# A nanobody against a Brochothrix NTF2 family protein

The surface covered by this nanobody lay on a nuclear transport factor 2 family protein from Brochothrix thermosphacta. It comprised an exposed strand and the turn before it, a polar helix, and a hydrophobic patch with an adjoining loop. All structures and binding outcomes described here were computed, not measured.

Target sequence: MTIQLPDSVRNYFQASNTYESDILLDCFVEDAIFDDIGTIYTGRVAIKNHLVQENNDLNTHTSILKGVKVKDDYLVTAKVSGDFAGSPINFNFLFTTKNEKISKIKISLVD

Starting nanobody: QVQLVESGGGLVRTGGSLRLSCAASGSIFQFTHAKWYRQAPGLQREWIATIFNDFFALYASSVEGRFTGSRENEETVYLYLNNLEPEDTAVYYCEVFRLEDVERYWGQGTQVTVSS

Here is the predicted structure of the unmutated complex.
Amino acid sequence: MTIQLPDSVRNYFQASNTYESDILLDCFVEDAIFDDIGTIYTGRVAIKNHLVQENNDLNTHTSILKGVKVKDDYLVTAKVSGDFAGSPINFNFLFTTKNEKISKIKISLVD
Amino acid sequence: QVQLVESGGGLVRTGGSLRLSCAASGSIFQFTHAKWYRQAPGLQREWIATIFNDFFALYASSVEGRFTGSRENEETVYLYLNNLEPEDTAVYYCEVFRLEDVERYWGQGTQVTVSS
């Protein structure tokens, strides 16, 4: 079941796939939190820098497979492909939004 | 003030194995996830592995099945190199992040030379 995702969440995936760092930065509130499989990045500048580095290292592309609303959050299952063995791999992205922007993302493995 | 030290390189024959290590020195330092890169003479630095935690790592296709990373503790990361080939000859570097400020740290590298 595909739900309507907030503009900030859709823009995050689009900007990530086009490597548009200024648009990525604008998807987040200033003090956003990014939990990348246990590593916490705080602040949208740190998050943008991390995402740019990961995209460049791995040449990633992310395709949304499913999006559902979980309480006040949005759980997106997405397929991530790139220059790594076992590509593509599915991940869960749990988005929390505030003031029409992303305030938190938690990335975890799909069981 | 914080130094990363890669070690464990050396000269091995084709088919041999090495264990590389990456350790922090200086002030107290927490690893979050660690990356391994290598650079052969005349080539650009190549990403080869990211060790996220004890249960999950990603590898470049060129080393998958042959190289295995692991975390010993918050200060030491290993990369096990198996079934080495001459094409694996390079200087190997680790890169880590410090949790407080996402500051990237690099070592001087450790040389791996694989002979025929």
């Amino acid at each position: 079941m595909t739900i309507q995702l907030p503009d900030s969440v859709r823009n995050y995936f689009q900007a990530s796939n086009t490597y548009e760092s200024d648009i990525l930065l604008d998807c987040f509130v200033e003090d956003a939190i990014f939990d990348d499989i246990g590593t916490i990045y705080t602040g949208r500048v740190a998050i943008k820098n991390h995402l740019v580095q990961e995209n460049n290292d791995l040449n990633t592309h992310t395709s949304i497979l499913k999006g559902v609303k979980v309480k006040d959050d949005y759980l997106v299952t997405a397929k991530v492909s790139g220059d790594f063995a076992g590509s593509p791999i599915n991940f869960n992205f749990l988005f929390t939004t505030k003031n029409e922007k992303i305030s938190k993302i938690k990335i975890s493995l799909v069981d | 003030q914080v130094q990363l030290v890669e070690s464990g390189g050396g000269l091995v024959r084709t088919g041999g194995s090495l264990r590389l290590s990456c350790a922090a020195s200086g002030s107290i330092f927490q690893f979050t996830h660690a990356k391994w890169y290598r650079q052969a003479p005349g080539l650009q630095r190549e990403w080869i592995a990211t060790i996220f935690n004890d249960f999950f790592a990603l590898y470049a296709s060129s080393v998958e099945g042959r190289f295995t990373g692991s975390r010993e503790n918050e200060e030491t990361v290993y990369l096990y190199l198996n079934n080495l080939e001459p094409e694996d000859t390079a200087v190997y570097y680790c890169e880590v992040f410090r949790l407080e400020d996402v500051e990237r740290y690099w070592g001087q590298g450790t040389q791996v030379t694989v002979s025929s």

Numbering runs sequentially along each chain and follows no antibody scheme. Each candidate carried replacements in the nanobody and was compared with the parent, the best design up to that point.

## CDR2 and its neighbours

The first candidate combined L58P with F97A and was predicted to be strongly affinity-reducing. In the parent, binder Leu58 rested against target Phe84, while binder Phe97 grazed target Tyr41. The candidate could not be placed reliably on the target. Proline may have distorted the backbone, and alanine removed an aromatic ring, but their effects could not be separated.

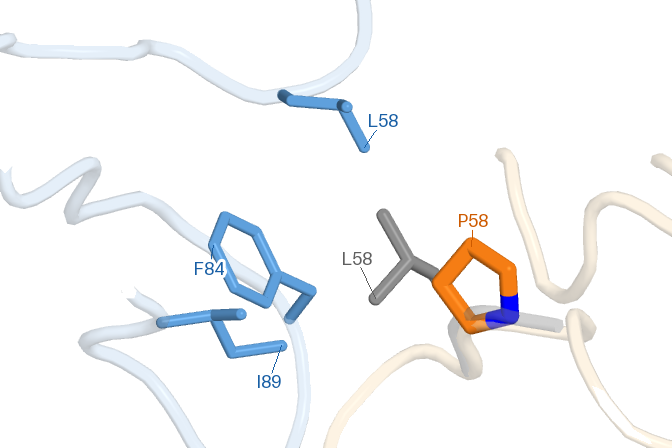
L58P is overlaid on the parent's pose near target Leu58, Phe84 and Ile89, with the old side chain gray, the new one orange and target residues blue. Here and below, any dashes link polar atoms that lie close in one sampled model; the description keeps to bonds found in a majority of the models.

With T32Y, N53D and F56N, predicted binding suffered greatly. Binder Thr32 had lain against target Thr39, and binder Asn53 had brushed target Ile37. Binder Phe56 had covered the target's Ile37, Phe91 and Leu109. No dependable complex emerged, perhaps because a small polar amide was a poor match for that hydrophobic patch.

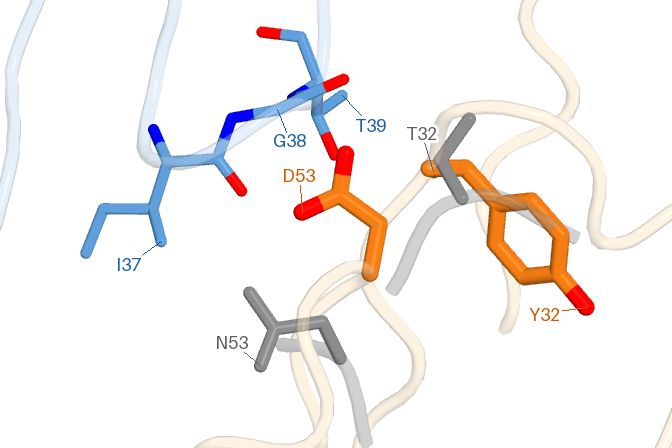
T32Y and N53D are overlaid on the parent's pose beside target Ile37, Gly38 and Thr39.

Modelling suggested that L58F with F97Y loosened binding considerably. Both replacements added bulk, at the contacts with target Phe84 and Tyr41 respectively, and the binding orientation became uncertain. Like proline before it, phenylalanine may have fitted position 58 less well than leucine, although neither was tested alone.

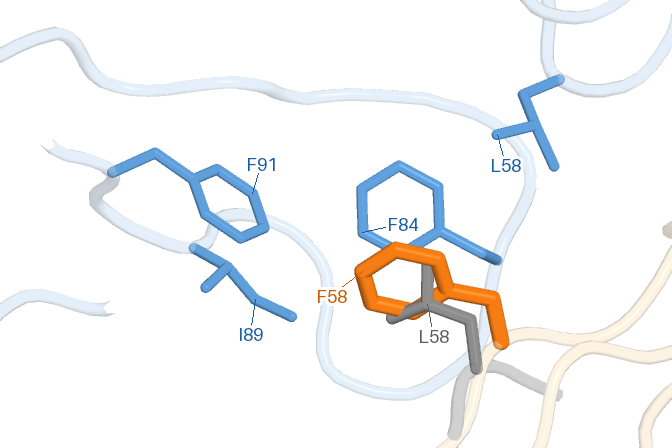
L58F is shown with target Leu58, Phe84, Ile89 and Phe91.

The T32S, F52I and Y59L candidate looked like a much worse binder in the predictions, and its placement was unreliable. It trimmed the side chain beside target Thr39 and removed the ring of binder Phe52 from target Ile37. Binder Tyr59 had hydrogen-bonded to target Ala85 backbone to backbone, which leucine could in principle also do, so that contact offered no clear explanation.

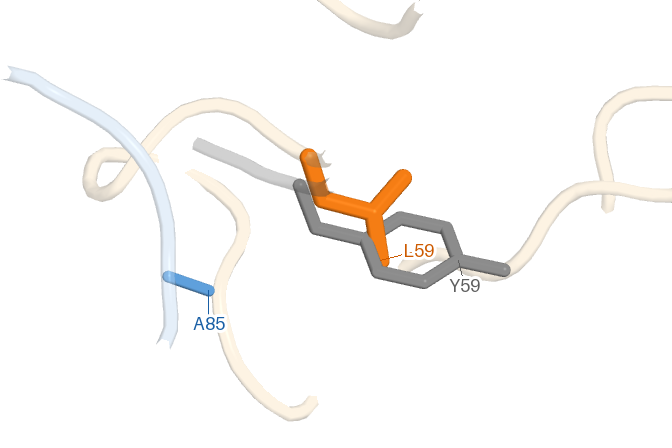
Y59L is shown beside target Ala85.

A related candidate, with T32S, F52M and Y59L, was also expected to bind far less strongly than the parent. Flexible methionine in place of the ring at target Ile37 gave no more settled a complex than isoleucine had. Either loss of that ring or the shared replacements could have been responsible.

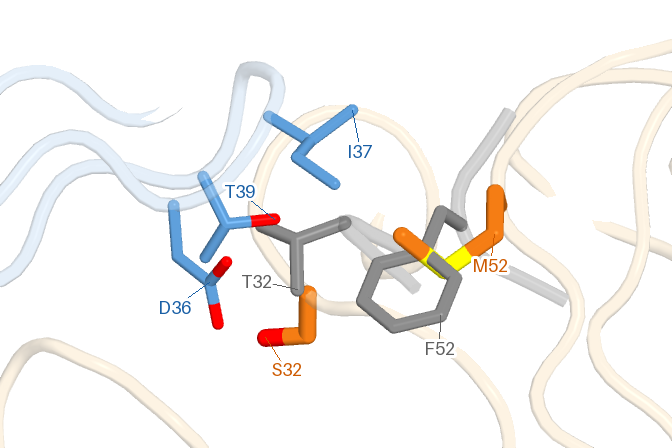
T32S and F52M are overlaid on the parent's pose near target Asp36, Ile37 and Thr39.

## The polar helix and its surroundings

The pairing of K35Y and F52W was predicted to be affinity-neutral. Binder Lys35 had formed salt bridges with target Glu54 and Asp57, whereas the tyrosine leaned against target Gln53. Binder Trp52 kept the Ile37 contact and added packing and a hydrogen bond with target Asp36. Binder His33 also engaged target Asp36 and Tyr41. These gains may have offset the lost salt bridges, and the parent was retained.

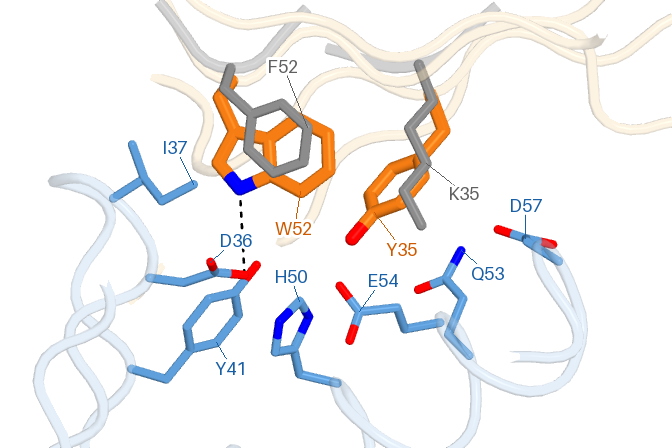
K35Y and F52W are shown with target Asp36, Ile37, Gln53, Glu54 and Asp57.

With T32Q and K35E, computed binding suffered severely, and no trustworthy arrangement was found. Glutamine lengthened the side chain at target Thr39. Glutamate replaced the lysine facing target Glu54 and Asp57, making charge repulsion a plausible cause.

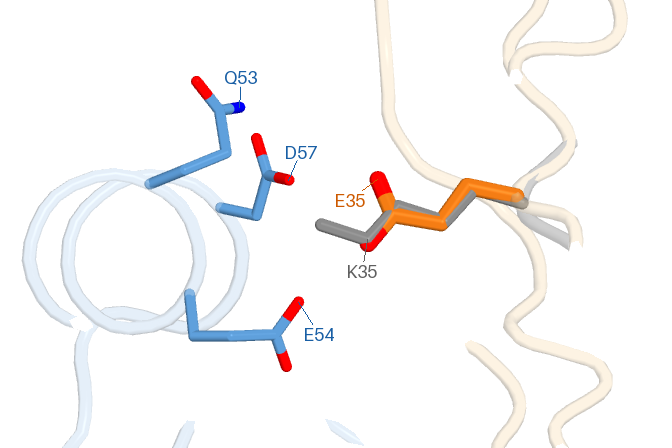
K35E is overlaid on the parent's pose opposite target Gln53, Glu54 and Asp57.

The models suggested that F56L with R104K greatly loosened binding, leaving the pose in doubt. Both replacements were conservative by chemical class. Leucine, however, offered less surface than phenylalanine to the target's Ile37 patch, and lysine lacked the guanidinium group of binder Arg104, a residue that had hydrogen-bonded to and lain along target Gln53.

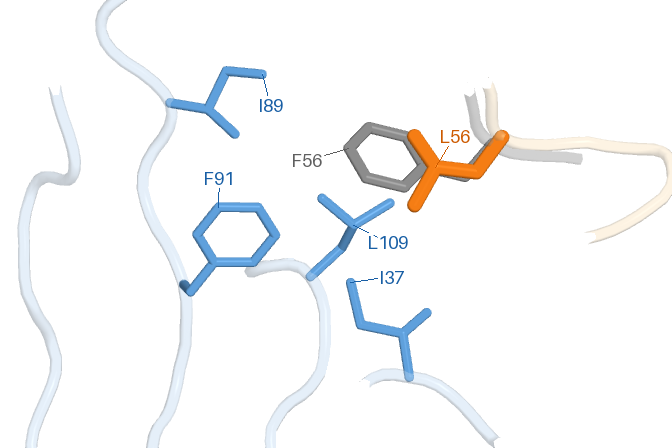
F56L is shown with target Ile37, Ile89, Phe91 and Leu109.

The E100S and R104N candidate looked like neither a better nor a worse binder in the predictions, and was not carried forward. Binder position 100 made no lasting target contact with either side chain. Binder Asn104 lost arginine's packing but kept a hydrogen bond to target Gln53, suggesting that a positive charge was unnecessary there.

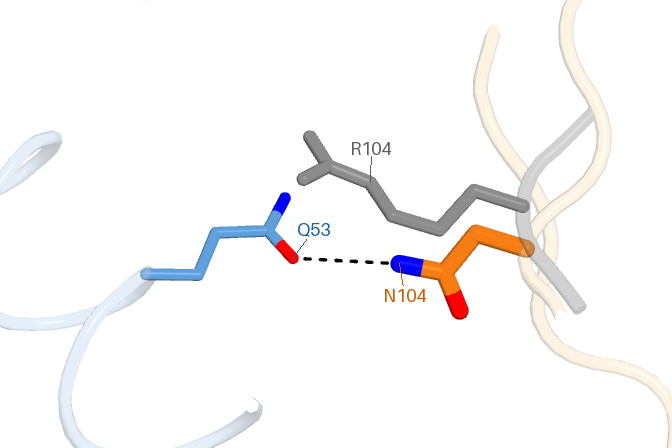
R104N is shown beside target Gln53.

It seemed from the calculations that H33L, K35Q and R104S together bound much less strongly than the parent. Binder His33 had lightly contacted target Asp36, Thr39 and Tyr41, and leucine removed its polar ring. The other replacements took away the charge facing Glu54 and Asp57 and shortened the side chain reaching Gln53. The resulting complex was too uncertain to show which mattered.

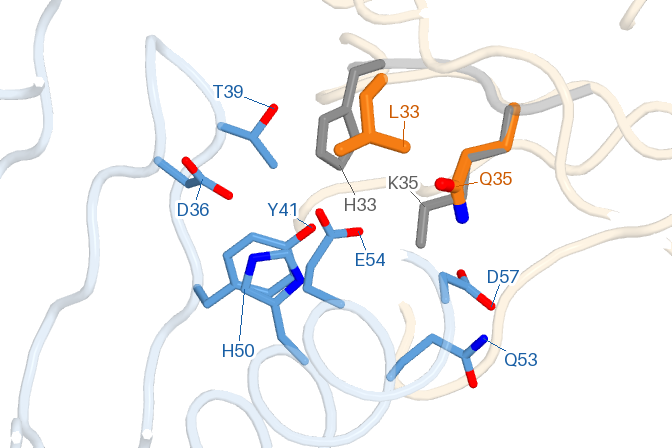
K35Q and H33L are overlaid on the parent's pose near target Asp36, Thr39, Tyr41, Glu54 and Asp57.

## The exposed strand

The combination of F52Y and V102Q was predicted to be strongly affinity-enhancing. Binder Tyr52 lay against target Ile37, as phenylalanine had. Binder Val102 had only contacted target Tyr41, but glutamine also reached Thr42 and hydrogen-bonded to the backbone of target Ile40 and Thr42. An amide can both donate and accept hydrogen bonds, which suits exposed strand backbone. This was a likely source of the gain, though not an isolated one. The candidate became the parent.

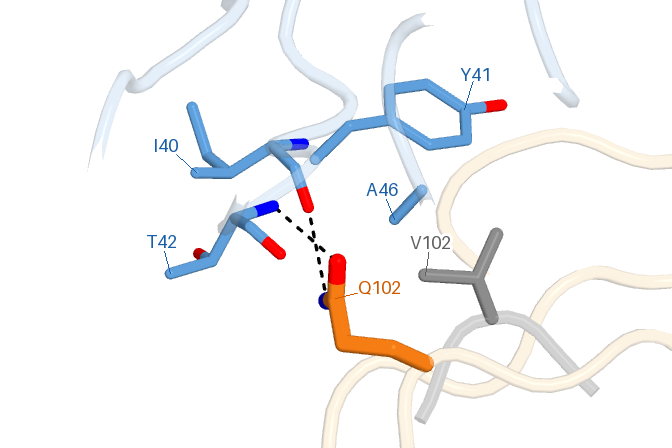
V102Q is shown with target Ile40, Tyr41, Thr42 and Ala46.

With T32S, Y52P and Q102G, predicted binding fell sharply and the pose became unreliable. Binder Thr32 had only skimmed target Thr39 in the new parent. The likelier causes were proline, which removed the ring at target Ile37, and glycine, which left no side chain to bond with the strand.

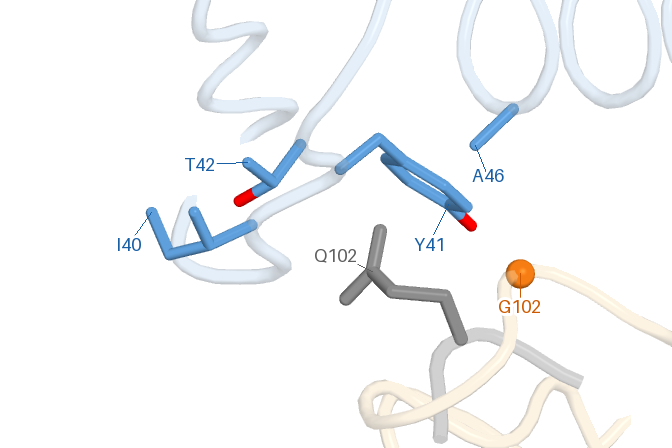
Q102G is shown with target Ile40, Tyr41, Thr42 and Ala46.

The modelled complex suggested that F31D, H33A and L99R tightened binding. Binder Phe31 had made no steady contact, whereas aspartate brushed target Gly38 and Thr39. Binder His33, which in this parent hydrogen-bonded to target Thr39 and Tyr41, gave way to an alanine that bonded to Thr39 through its backbone. Binder Arg99 lay against target Ile40, as leucine had. These contacts did not readily explain the gain. All three replacements passed into the new parent.

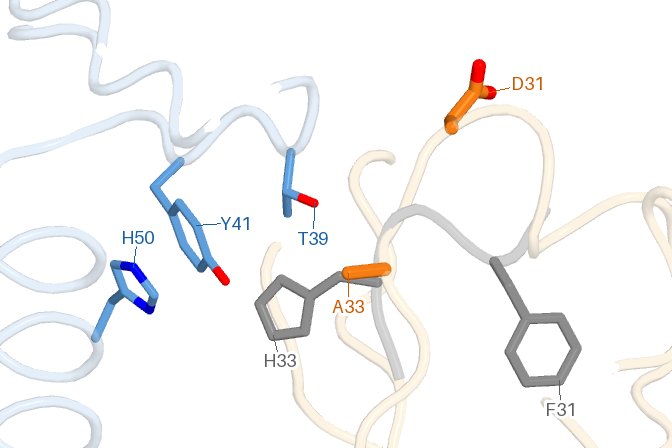
H33A and F31D are shown with target Thr39, Tyr41 and His50.

## The hydrophobic patch and target Tyr41

The D54N, F56Y and F97Y candidate looked, in prediction, like neither a better nor a worse binder, so the parent stood. Binder position 54 remained out of steady contact. Binder Tyr56 preserved the contacts with target Ile37, Phe91 and Leu109, and binder Tyr97 that with target Tyr41. Binder Gln102, however, lost its hydrogen bond to Ile40 and its packing against Tyr41 and Thr42, evidently at little net cost.

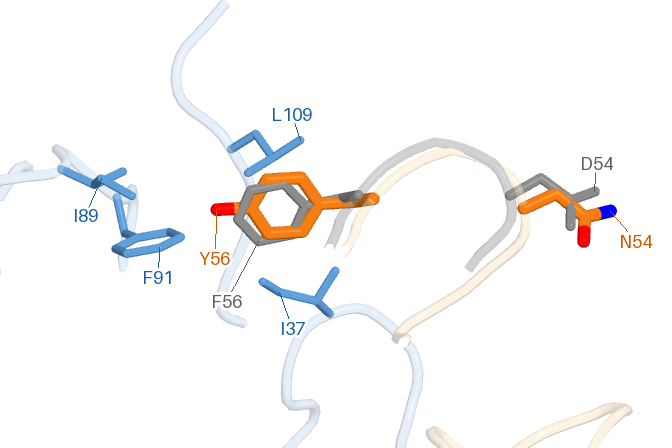
F56Y and D54N are shown with target Ile37, Ile89, Phe91 and Leu109.

A candidate with F56Y, F97Y and R104N was expected to bind about as strongly as the parent and was set aside. Binder Tyr56 kept target Ile37 and Leu109 but not Phe91, while binder Tyr97 reached target Ala46 as well as Tyr41. Binder Asn104 merely grazed target Gln53, and Gln102 lost the same contacts as before. Even arginine's hydrogen bond to Gln53 thus appeared dispensable here.

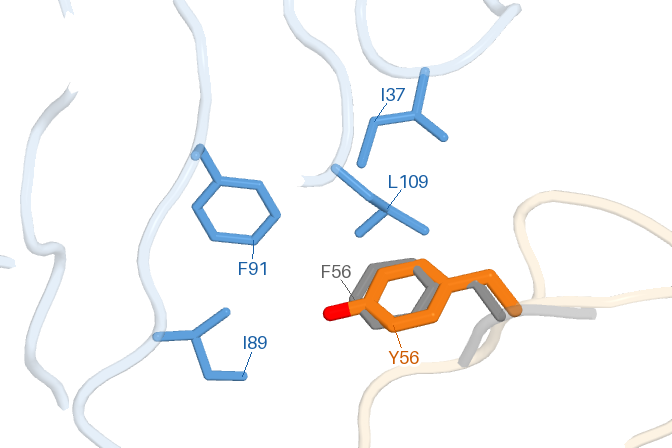
F56Y is shown with target Ile37, Ile89, Phe91 and Leu109.

The set D54N, F55G and F56Y was computed to be affinity-neutral and was not adopted. Binder Asn54 newly brushed target Ile37, and binder Tyr56 again covered Ile37 and Leu109 without Phe91. Binder Phe55 had made no steady target contact, which probably explained why its entire side chain could be removed.

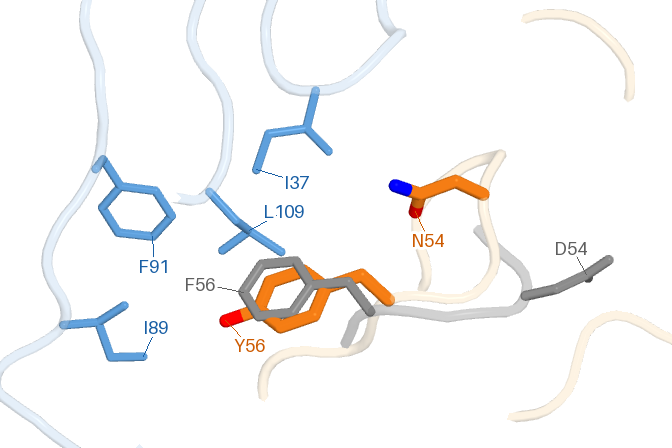
F56Y and D54N are shown near target Ile37, Ile89, Phe91 and Leu109.

With F56H, F97A and R104K, predicted binding suffered heavily. Of the hydrophobic patch, binder His56 retained only target Leu109, and binder Ala97 lost target Tyr41. Binder Gln102 lost its backbone hydrogen bonds and its packing on target Thr42, although binder Asn53 gained a bond to the backbone of target Gly38. Since binder Lys104 still hydrogen-bonded to target Gln53, the smaller side chains at 56 and 97 were the likelier causes.

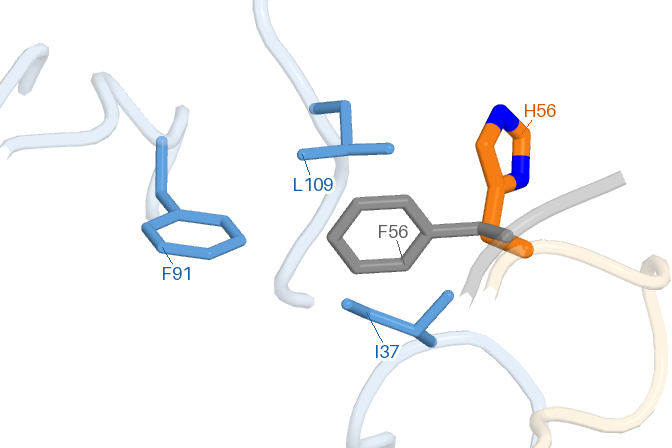
F56H is shown with target Ile37, Phe91 and Leu109.

The modelled complex suggested that Y52L, F56W and R104F loosened binding. Binder Leu52 only skimmed target Ile37 and Thr39, where tyrosine had sat firmly against Ile37. Binder Trp56 kept target Ile37 and Leu109 but lost Phe91. Binder Phe104 traded the hydrogen bond to target Gln53 for glancing contacts with Tyr41, His50 and Gln53. The result was consistent with a preference for an aromatic ring at 52, without isolating it.

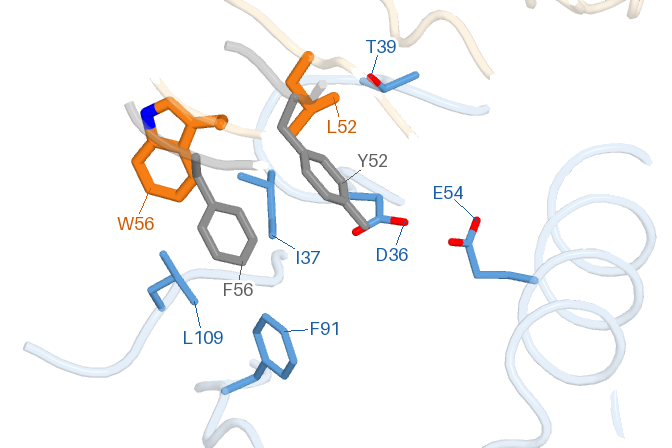
F56W and Y52L are shown with target Asp36, Ile37, Thr39, Phe91 and Leu109.

The D54N and F97Y candidate looked neither better nor worse in predicted binding, and the parent was kept. Binder Asn54 made no steady contact, and binder Tyr97 still lay against target Tyr41. Gln102 again lost its Ile40 hydrogen bond and its packing against Tyr41 and Thr42. That pattern accompanied F97Y every time on this parent, suggesting that the added hydroxyl disturbed the glutamine.

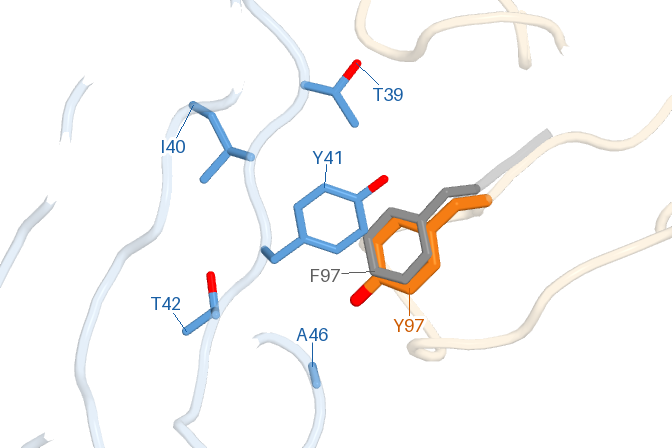
F97Y is shown with target Thr39, Ile40, Tyr41, Thr42 and Ala46.

## What this target wants from a binder

The best design carried F31D, H33A, F52Y, L99R and V102Q. It was predicted to bind far better than the starting nanobody, with a confidently modelled interface.

Final nanobody: QVQLVESGGGLVRTGGSLRLSCAASGSIFQDTAAKWYRQAPGLQREWIATIYNDFFALYASSVEGRFTGSRENEETVYLYLNNLEPEDTAVYYCEVFRREDQERYWGQGTQVTVSS

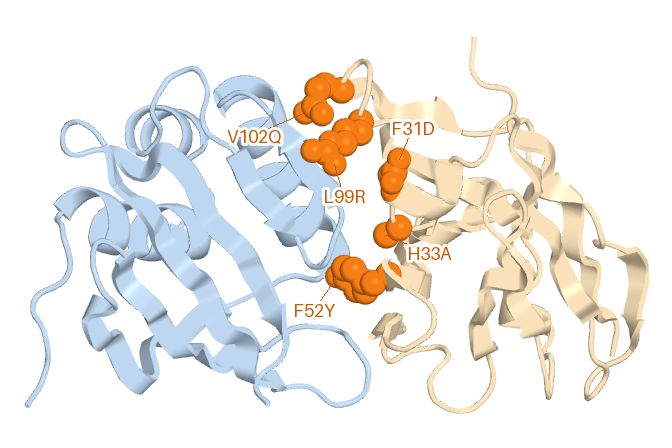
The whole final complex is shown with the target pale blue, the binder pale orange and the side chains that differ from the start as orange spheres.

The predictions favored aromatic rings at binder position 52 against target Ile37, at 56 over target Ile37, Phe91 and Leu109, and at 97 against target Tyr41. Along the exposed strand, they favored glutamine at 102 to bond with the backbone of Ile40 and Thr42, together with the Asp31, Ala33 and Arg99 combination.

Binder Trp47 and Leu58 covered target Phe84, while the backbones of binder Tyr59 and Ser61 bonded to the loop at target Ala85 and Asp83. At the helix, binder Lys35 paired with target Glu54, and binder Tyr37, Glu95 and Arg104 hydrogen-bonded to target Gln53. Position 104 also accepted asparagine, and binder positions 54, 55 and 100 tolerated the replacements tried.

The predictions disfavored candidates with non-aromatic residues at 52, 56 or 97, histidine at 56, proline or phenylalanine at 58, or a negative charge at 35 facing the acidic helix. Because every candidate combined replacements, these preferences remained inferences about individual positions.